The target is a cupin domain-containing protein from Pseudomonadota.

Target sequence: MFKQHMLSRLVWPGAAVLGALTFAAQPALAGECPADKIKPNAQQMVDYKPVGVTDVTLGAIDLGKQPAHIEGRELRFRKLTIAPGGIVPWHSHDDRPALIFVQQGEIVEYASNCVDPIVHKAGDIRPEVYGTSHWWKNLGRETVILYVGDVRKDPNDHHM

Starting minibinder: MREPERFELANGRYGYRLVNEQGQIVAPHVFPPDADPDDEEAIREAEAALDEQYEAYLRREAAQ

The predicted pose of the binder on its target:
């Protein structure tokens, strides 16, 4: 003779929003040289050739013809692609400030003024100013896409 | 030349590097994103990368 115990009433758990926002999840060091790792001449120059890199100028503005009157300079916008295992060779930003935006993939920067390699991921922006020389390597399995805004010496400037 | 030294980045990535007597890094290598510091394949890749970079460094020094 079976005893029937009626009623497991499924109580739908009320909306308990367990939002665990961990404020420790955003290290100030992502995509940047840590402040305690900044060191002039931390990295030796390398002489690698470009490997698996494309570099296409998408547009430019002659800044000498703008109200800012920055003679002999152009604001350039470029797209770089770096294949897996690709190398962007050593170069200086002493006379060419730049902002790099990582659109796709992950790439490692080896900078003259940083003891540690700097890992950049999609969404990261890297400002590049006087005192920085570096090379980059794609150690991942995806093509890396970078968009670059820079101010360079205008190769067609004949103003003396 | 100093022995290769292991390092850990703030984001938990590991790597190896060679440092010259002036304290400059002459051969850096970062492990793959999910590599354990004791991953034998990552260590072999690091050793090969460091050897290649160190040989290039020596050639540059000899040419100066």
């Amino acid at each position: 003779m079976f005893k029937q115990h009626m009623l497991s009433r499924l109580v739908w758990p009320g909306a308990a929003v367990l939002g665990a926002l961990t404020f420790a999840a955003q290290p100030a060091l992502a995509g940047e040289c840590p402040a305690d790792k900044i060191k002039p001449n931390a990295q030796q120059m390398v002489d690698y050739k470009p490997v698996g890199v494309t570099d296409v100028t998408l547009g430019a503005i002659d800044l000498g013809k703008q109200p800012a009157h920055i003679e002999g300079r152009e604001l350039r916008f470029r797209k770089l692609t770096i294949a897996p295992g690709g190398i962007v060779p050593w170069h200086s930003h002493d006379d060419r400030p730049a902002l790099i935006f990582v659109q796709q993939g992950e790439i490692v920067e080896y900078a003259s003024n940083c003891v540690d390699p700097i890992v950049h991921k999609a969404g990261d922006i890297r400002p590049e100013v006087y005192g920085t020389s570096h090379w980059w390597k794609n150690l991942g399995r995806e093509t890396v896409i970078l968009y670059v805004g820079d101010v360079r010496k205008d190769p067609n400037d004949h103003h003396m | 030349m100093r022995e290769p030294e292991r390092f850990e980045l703030a984001n938990g990535r590991y790597g190896y590097r060679l440092v010259n007597e002036q304290g400059q890094i002459v051969a850096p290598h970062v492990f793959p994103p999910d590599a354990d510091p004791d991953d034998e394949e990552a260590i072999r890749e690091a050793e090969a990368a460091l050897d290649e970079q160190y040989e290039a460094y020596l050639r540059r020094e000899a040419a100066q």

Nothing here is measured in a lab: every structure and every effect is a computed prediction.

The first variant pairs p.Ile25Thr with p.Pro28Ile in the binder's third strand, and predicted affinity increases. Thr25 keeps the backbone hydrogen bonds to target Ala42 and Gln44 and still rests against Gln43, though it loses Val115. Ile28 lies against target Tyr110, as the proline did, and also reaches Pro117. Isoleucine generally suits a strand better than proline, but neither swap is tested alone. This becomes the reference, the design that subsequent swaps build on and are compared with.

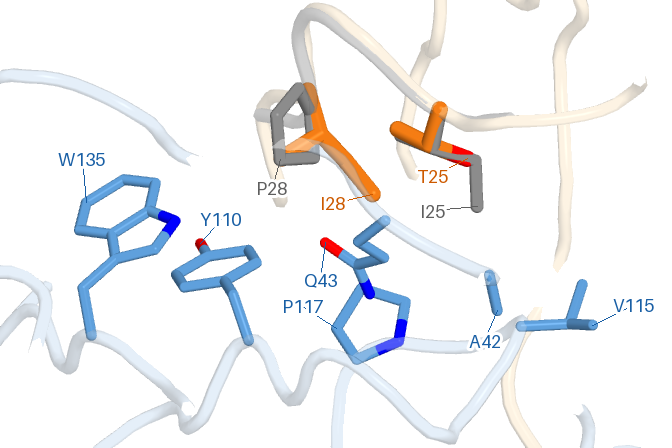
Swaps p.Ile25Thr and p.Pro28Ile, with old side chains gray, new ones orange, and target residues including Gln43, Tyr110 and Pro117 blue. Each close-up shows one of several predicted models, with close polar atoms joined by dashes; the text goes by what most predictions agree on, which may be fewer bonds.

With p.Tyr16Thr, p.Asn20Thr and p.Gln24Ser, predicted binding is much weaker. Binder Gln24 had hydrogen-bonded to target Asn41 and Gln44, which the shorter serine only grazes. In the second strand, Tyr16's hold on target Met6 is lost, and neither threonine finds a lasting partner. The binder shifts position, perhaps because several anchors go at once.

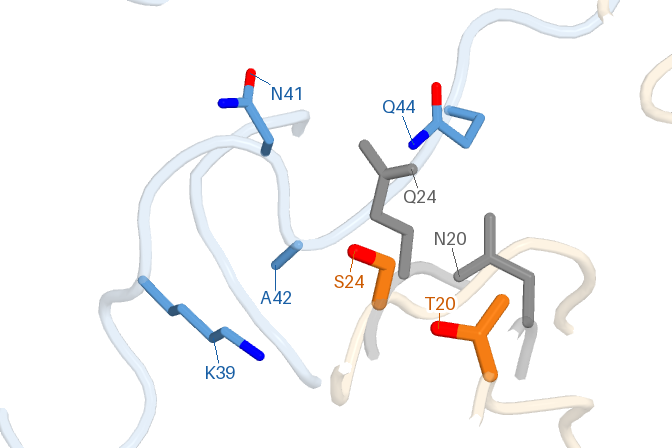
Swaps p.Gln24Ser and p.Asn20Thr beside target Lys39, Asn41, Ala42 and Gln44.

Combining p.Glu5Phe and p.Thr25Arg makes the modelled interface deteriorate sharply. The binder can no longer be placed reliably. Its Glu5 had no stable target contact, so suspicion falls on position 25, where a long, charged arginine may disturb the backbone pairing with the target.

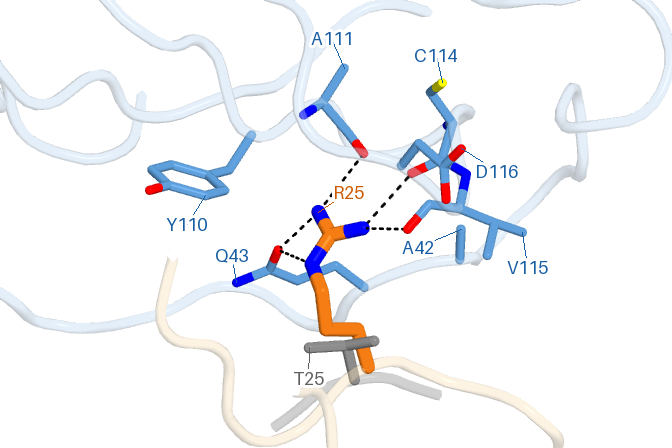
Swap p.Thr25Arg among target Ala42, Gln43, Tyr110 and Val115.

The trio p.Pro32Glu, p.Glu52Asp and p.Gln53Glu is expected to hurt badly. In the reference, the binder's helix sets Glu52 and Gln53 against target Tyr48, with Gln53 also hydrogen-bonding to it, while loop residue Pro32 skims target Leu139. The variant's placement is uncertain. Shortening one helix side chain and charging the other could spoil the fit around that tyrosine.

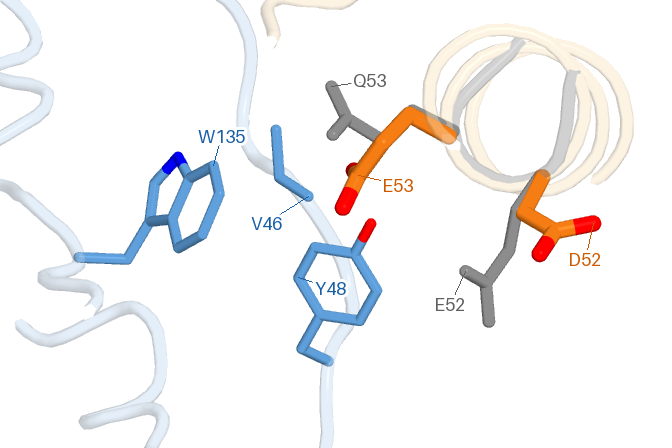
Swaps p.Gln53Glu and p.Glu52Asp with target Val46, Tyr48 and Trp135.

A single loop swap, p.Asp38Phe, makes predicted binding stronger. The aspartate formed a salt bridge with target Arg9, whereas the phenylalanine has no consistent target partner, so the contacts don't explain the gain. Phe38 joins the reference.

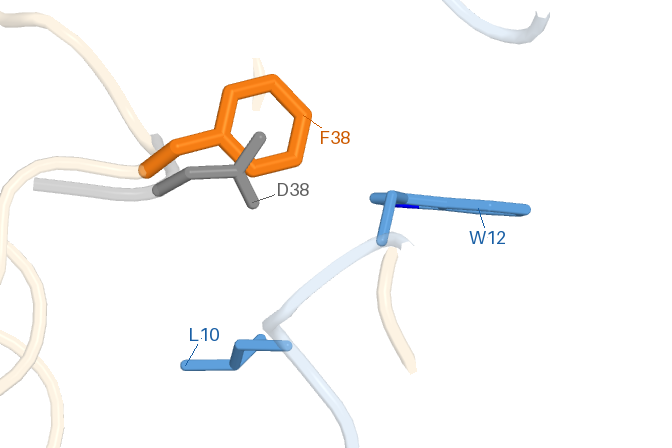
Swap p.Asp38Phe with target Leu10 and Trp12.

Next come p.Arg17Ala, p.Glu47Gln and p.Ala49Leu, and predicted affinity decreases steeply. No dependable binding arrangement remains. Arg17, in the binder's second strand, had made a salt bridge to target Asp116 and a hydrogen bond to the backbone of Val115, and alanine's side chain can do neither. That is a plausible cause, though the helix swaps also alter residues that touched target Leu7 and, faintly, Tyr48.

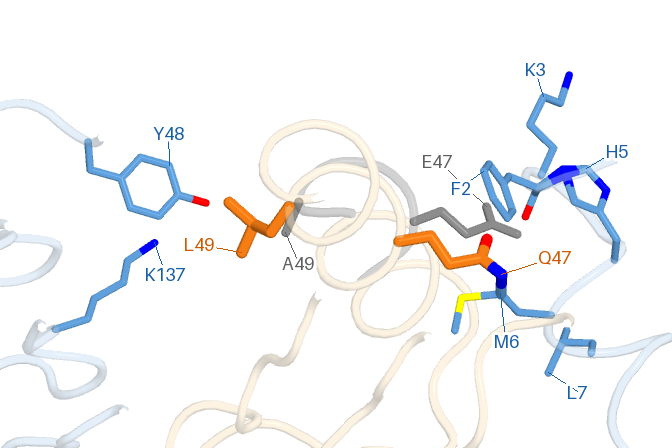
Swaps p.Glu47Gln and p.Ala49Leu with target residues including Leu7, Tyr48 and Lys137.

On its own, p.Gln24Leu leaves predicted binding far weaker. Leucine sits against target Gln43 and Gln44, but cannot reproduce glutamine's hydrogen bonds to Gln44 and the Asn41 backbone. This polar target loop appears to need a hydrogen-bonding partner, and a greasy side chain of similar size is no substitute.

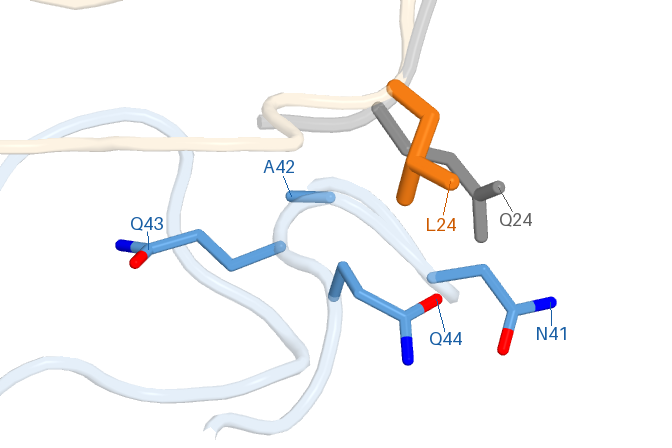
Swap p.Gln24Leu alongside target Asn41 through Gln44.

With p.Glu3Tyr, near the binder's N-terminus, the modelled interface deteriorates. Glutamate lay against target Arg9, and tyrosine keeps that contact while adding His5. The contacts offer no clear reason for the decline, a reminder that touching more of the target need not help.

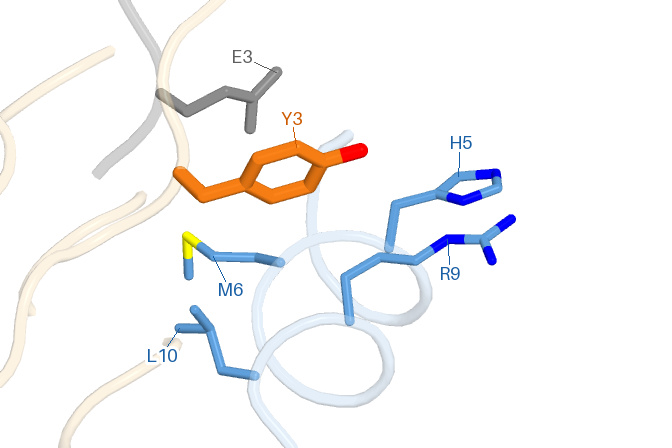
Swap p.Glu3Tyr near target His5, Met6, Arg9 and Leu10.

The swap p.Thr25Glu brings a large decrease in predicted affinity. Threonine paired its backbone with target Ala42 and Gln44 and leaned on Gln43, but with glutamate the binder has no convincing placement. Isoleucine and threonine are both accommodated here, while the glutamate and arginine variants fare poorly. That suggests a need for a compact, uncharged side chain branched near the backbone.

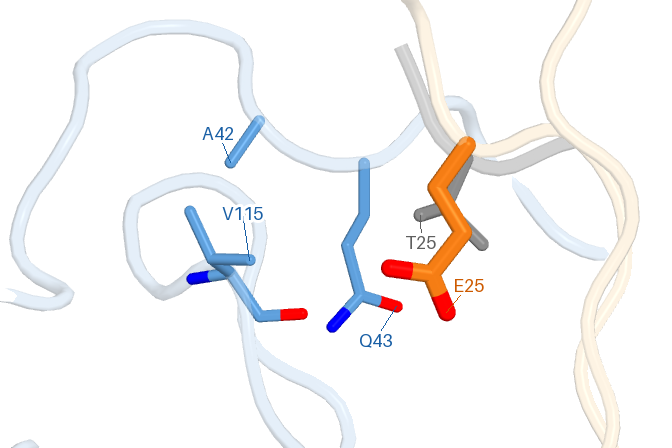
Swap p.Thr25Glu with target Ala42, Gln43 and Val115.

Together, p.Phe7Tyr, p.Ala10Arg and p.Phe38Tyr are expected to hurt severely. Binder Phe7 had rested on target Pro117, Ala10 had brushed target Gln26 and Ala28, and Phe38 had no regular partner. A hydroxyl at position 7 or a bulky charge in the loop at 10 might be unwelcome, but the modelled complex is too uncertain to say.

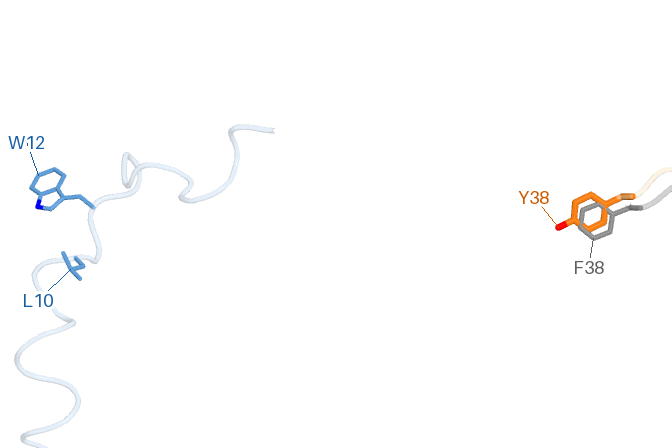
Swap p.Phe38Tyr with target Leu10 and Trp12.

A variant carrying p.Glu8Arg, p.Arg17Pro and p.Phe31Leu has much weaker predicted binding, and no trustworthy position on the target. Binder Glu8 and Phe31 had little or no target contact. Proline at 17 is the likeliest culprit, since it removes arginine's links to target Val115 and Asp116 and may also distort the strand.

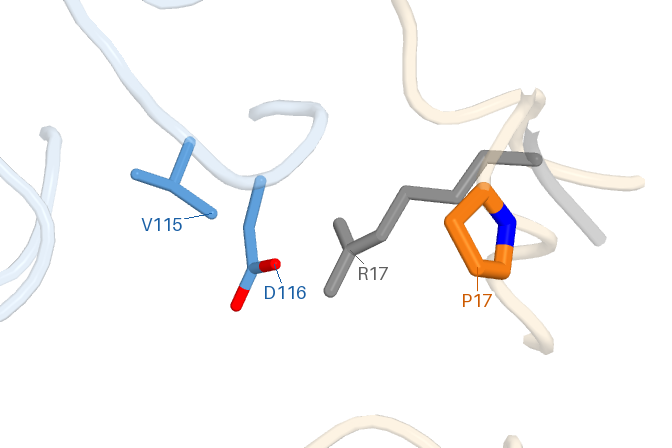
Swap p.Arg17Pro opposite target Val115 and Asp116.

When p.Phe31Val accompanies p.Glu52Val, the modelled interface deteriorates greatly. Binder position 31 loses its light touch on target Leu139, and Val52 scarcely reaches target Tyr48, against which glutamate had nestled. The binder moves, possibly because the smaller side chains no longer support its loop and helix in the same arrangement.

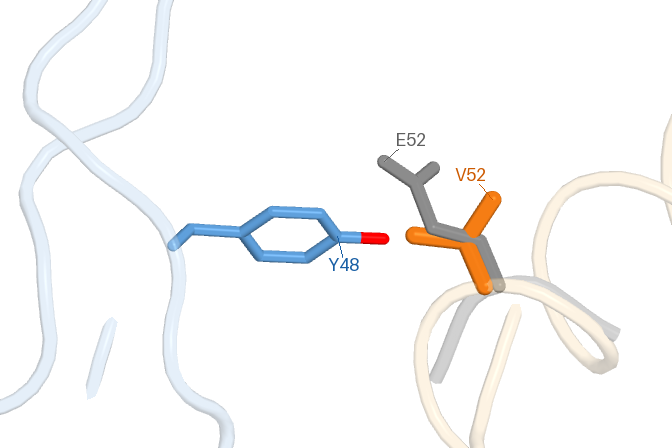
Swap p.Glu52Val beside target Tyr48.

With p.Tyr14Val, p.Ala49Glu and p.Asp51Glu, the modelled interface improves. Ala49 in the binder's helix only grazed target Tyr48, whereas Glu49 forms a salt bridge with target Lys137. Binder Pro32 also settles onto target Leu139. Positions 14 and 51 have no persistent target contact before or after, so the new charge pair is an appealing explanation, though it is not isolated. All three swaps enter the reference.

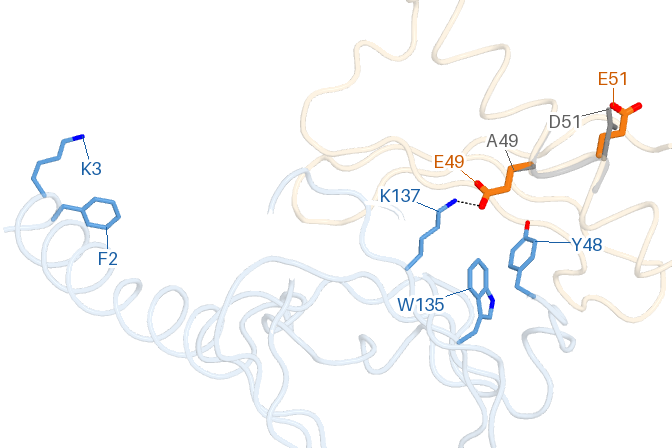
Swaps p.Ala49Glu and p.Asp51Glu with target residues including Tyr48, Trp135 and Lys137.

In the binder's first strand, p.Leu9Glu makes predicted affinity decrease sharply. Leucine had covered target Asp116 and Pro117, and the variant cannot be placed with confidence. Glutamate probably sacrifices that nonpolar packing while bringing a negative charge close to the aspartate.

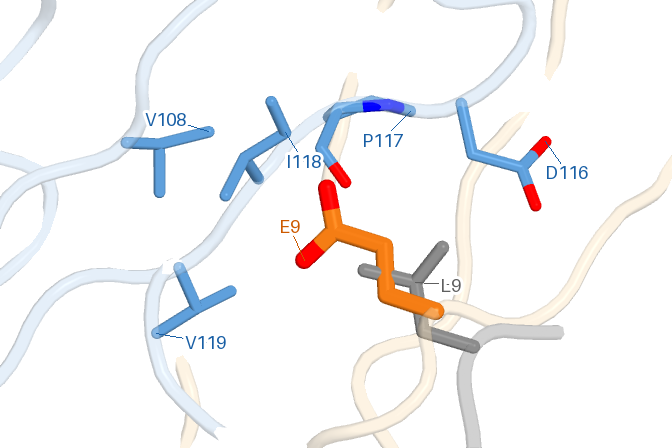
Swap p.Leu9Glu near target Val108, Asp116, Pro117 and Val119.

Pairing p.Arg17Glu with p.Ile28Val is expected to hurt greatly, and leaves the binding geometry unresolved. Binder Arg17 sits near a like charge, target Lys37, but any relief from reversing its charge may be outweighed by repulsion from target Asp116. Valine also offers less bulk to target Tyr110 and Pro117, so both swaps could contribute.

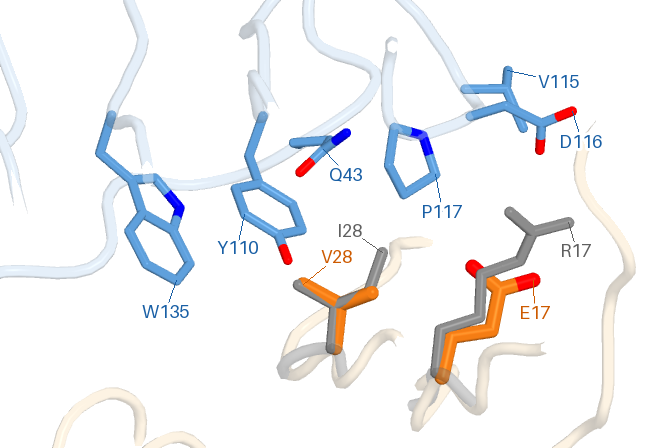
Swaps p.Ile28Val and p.Arg17Glu with target Tyr110, Val115, Asp116 and Pro117.

With p.Arg17Leu and p.Gln24Tyr, predicted binding is far weaker, and no reliable complex emerges. Leucine cannot supply arginine's polar bonds to target Val115 and Asp116, and tyrosine may be too bulky to mimic glutamine at target Asn41 and Gln44. Their effects cannot be separated.

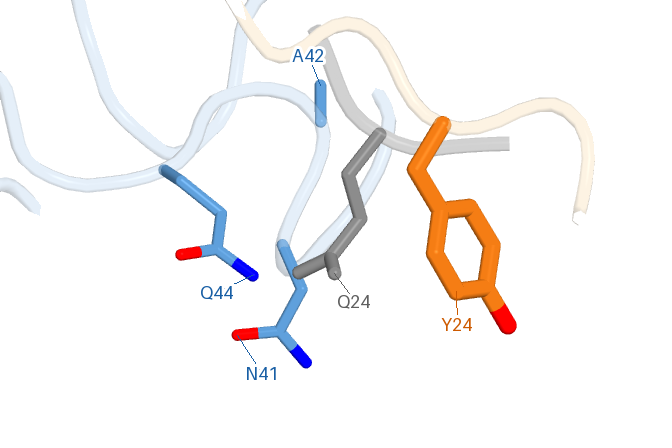
Swap p.Gln24Tyr beside target Asn41, Ala42 and Gln44.

The best design overall carries p.Tyr14Val, p.Ile25Thr, p.Pro28Ile, p.Asp38Phe, p.Ala49Glu and p.Asp51Glu. Its predicted binding is much stronger than the starting design's, and its interface is modelled with confidence.

Final sequence: MREPERFELANGRVGYRLVNEQGQTVAIHVFPPDADPFDEEAIREAEAELEEQYEAYLRREAAQ

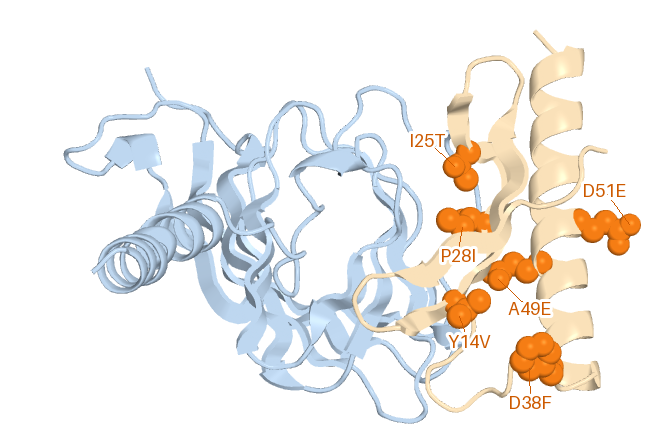
The final complex, with the target pale blue, the binder pale orange and side chains that differ from the start as orange spheres.

For this target, the predictions favor a binder strand that hydrogen-bonds along the target loop from Lys39 to Gln44. Binder position 24 does best with glutamine's polar amide, and position 25 with an uncharged, branched residue such as threonine. Nonpolar side chains at binder positions 7, 9, 28 and 30 cover target Pro117, with the latter two also meeting Tyr110, while binder Pro32 and Pro33 rest on target Leu139.

Complementary charges surround this packing: binder Arg17 with target Asp116, Arg13 with target Glu106, and Glu49 with target Lys137. Along the binder's helix, Glu52 and Gln53 provide the reach and hydrogen bonds to engage target Tyr48, while Tyr57 and Arg60 lie against target Gln44 and Met45.

The clearest things to avoid, each predicted to hurt by itself, are glutamate at binder position 9 or 25, leucine at 24 and, less severely, tyrosine at 3. The predictions also favor keeping the binder's Arg17 and Glu52, although those residues change only alongside other swaps.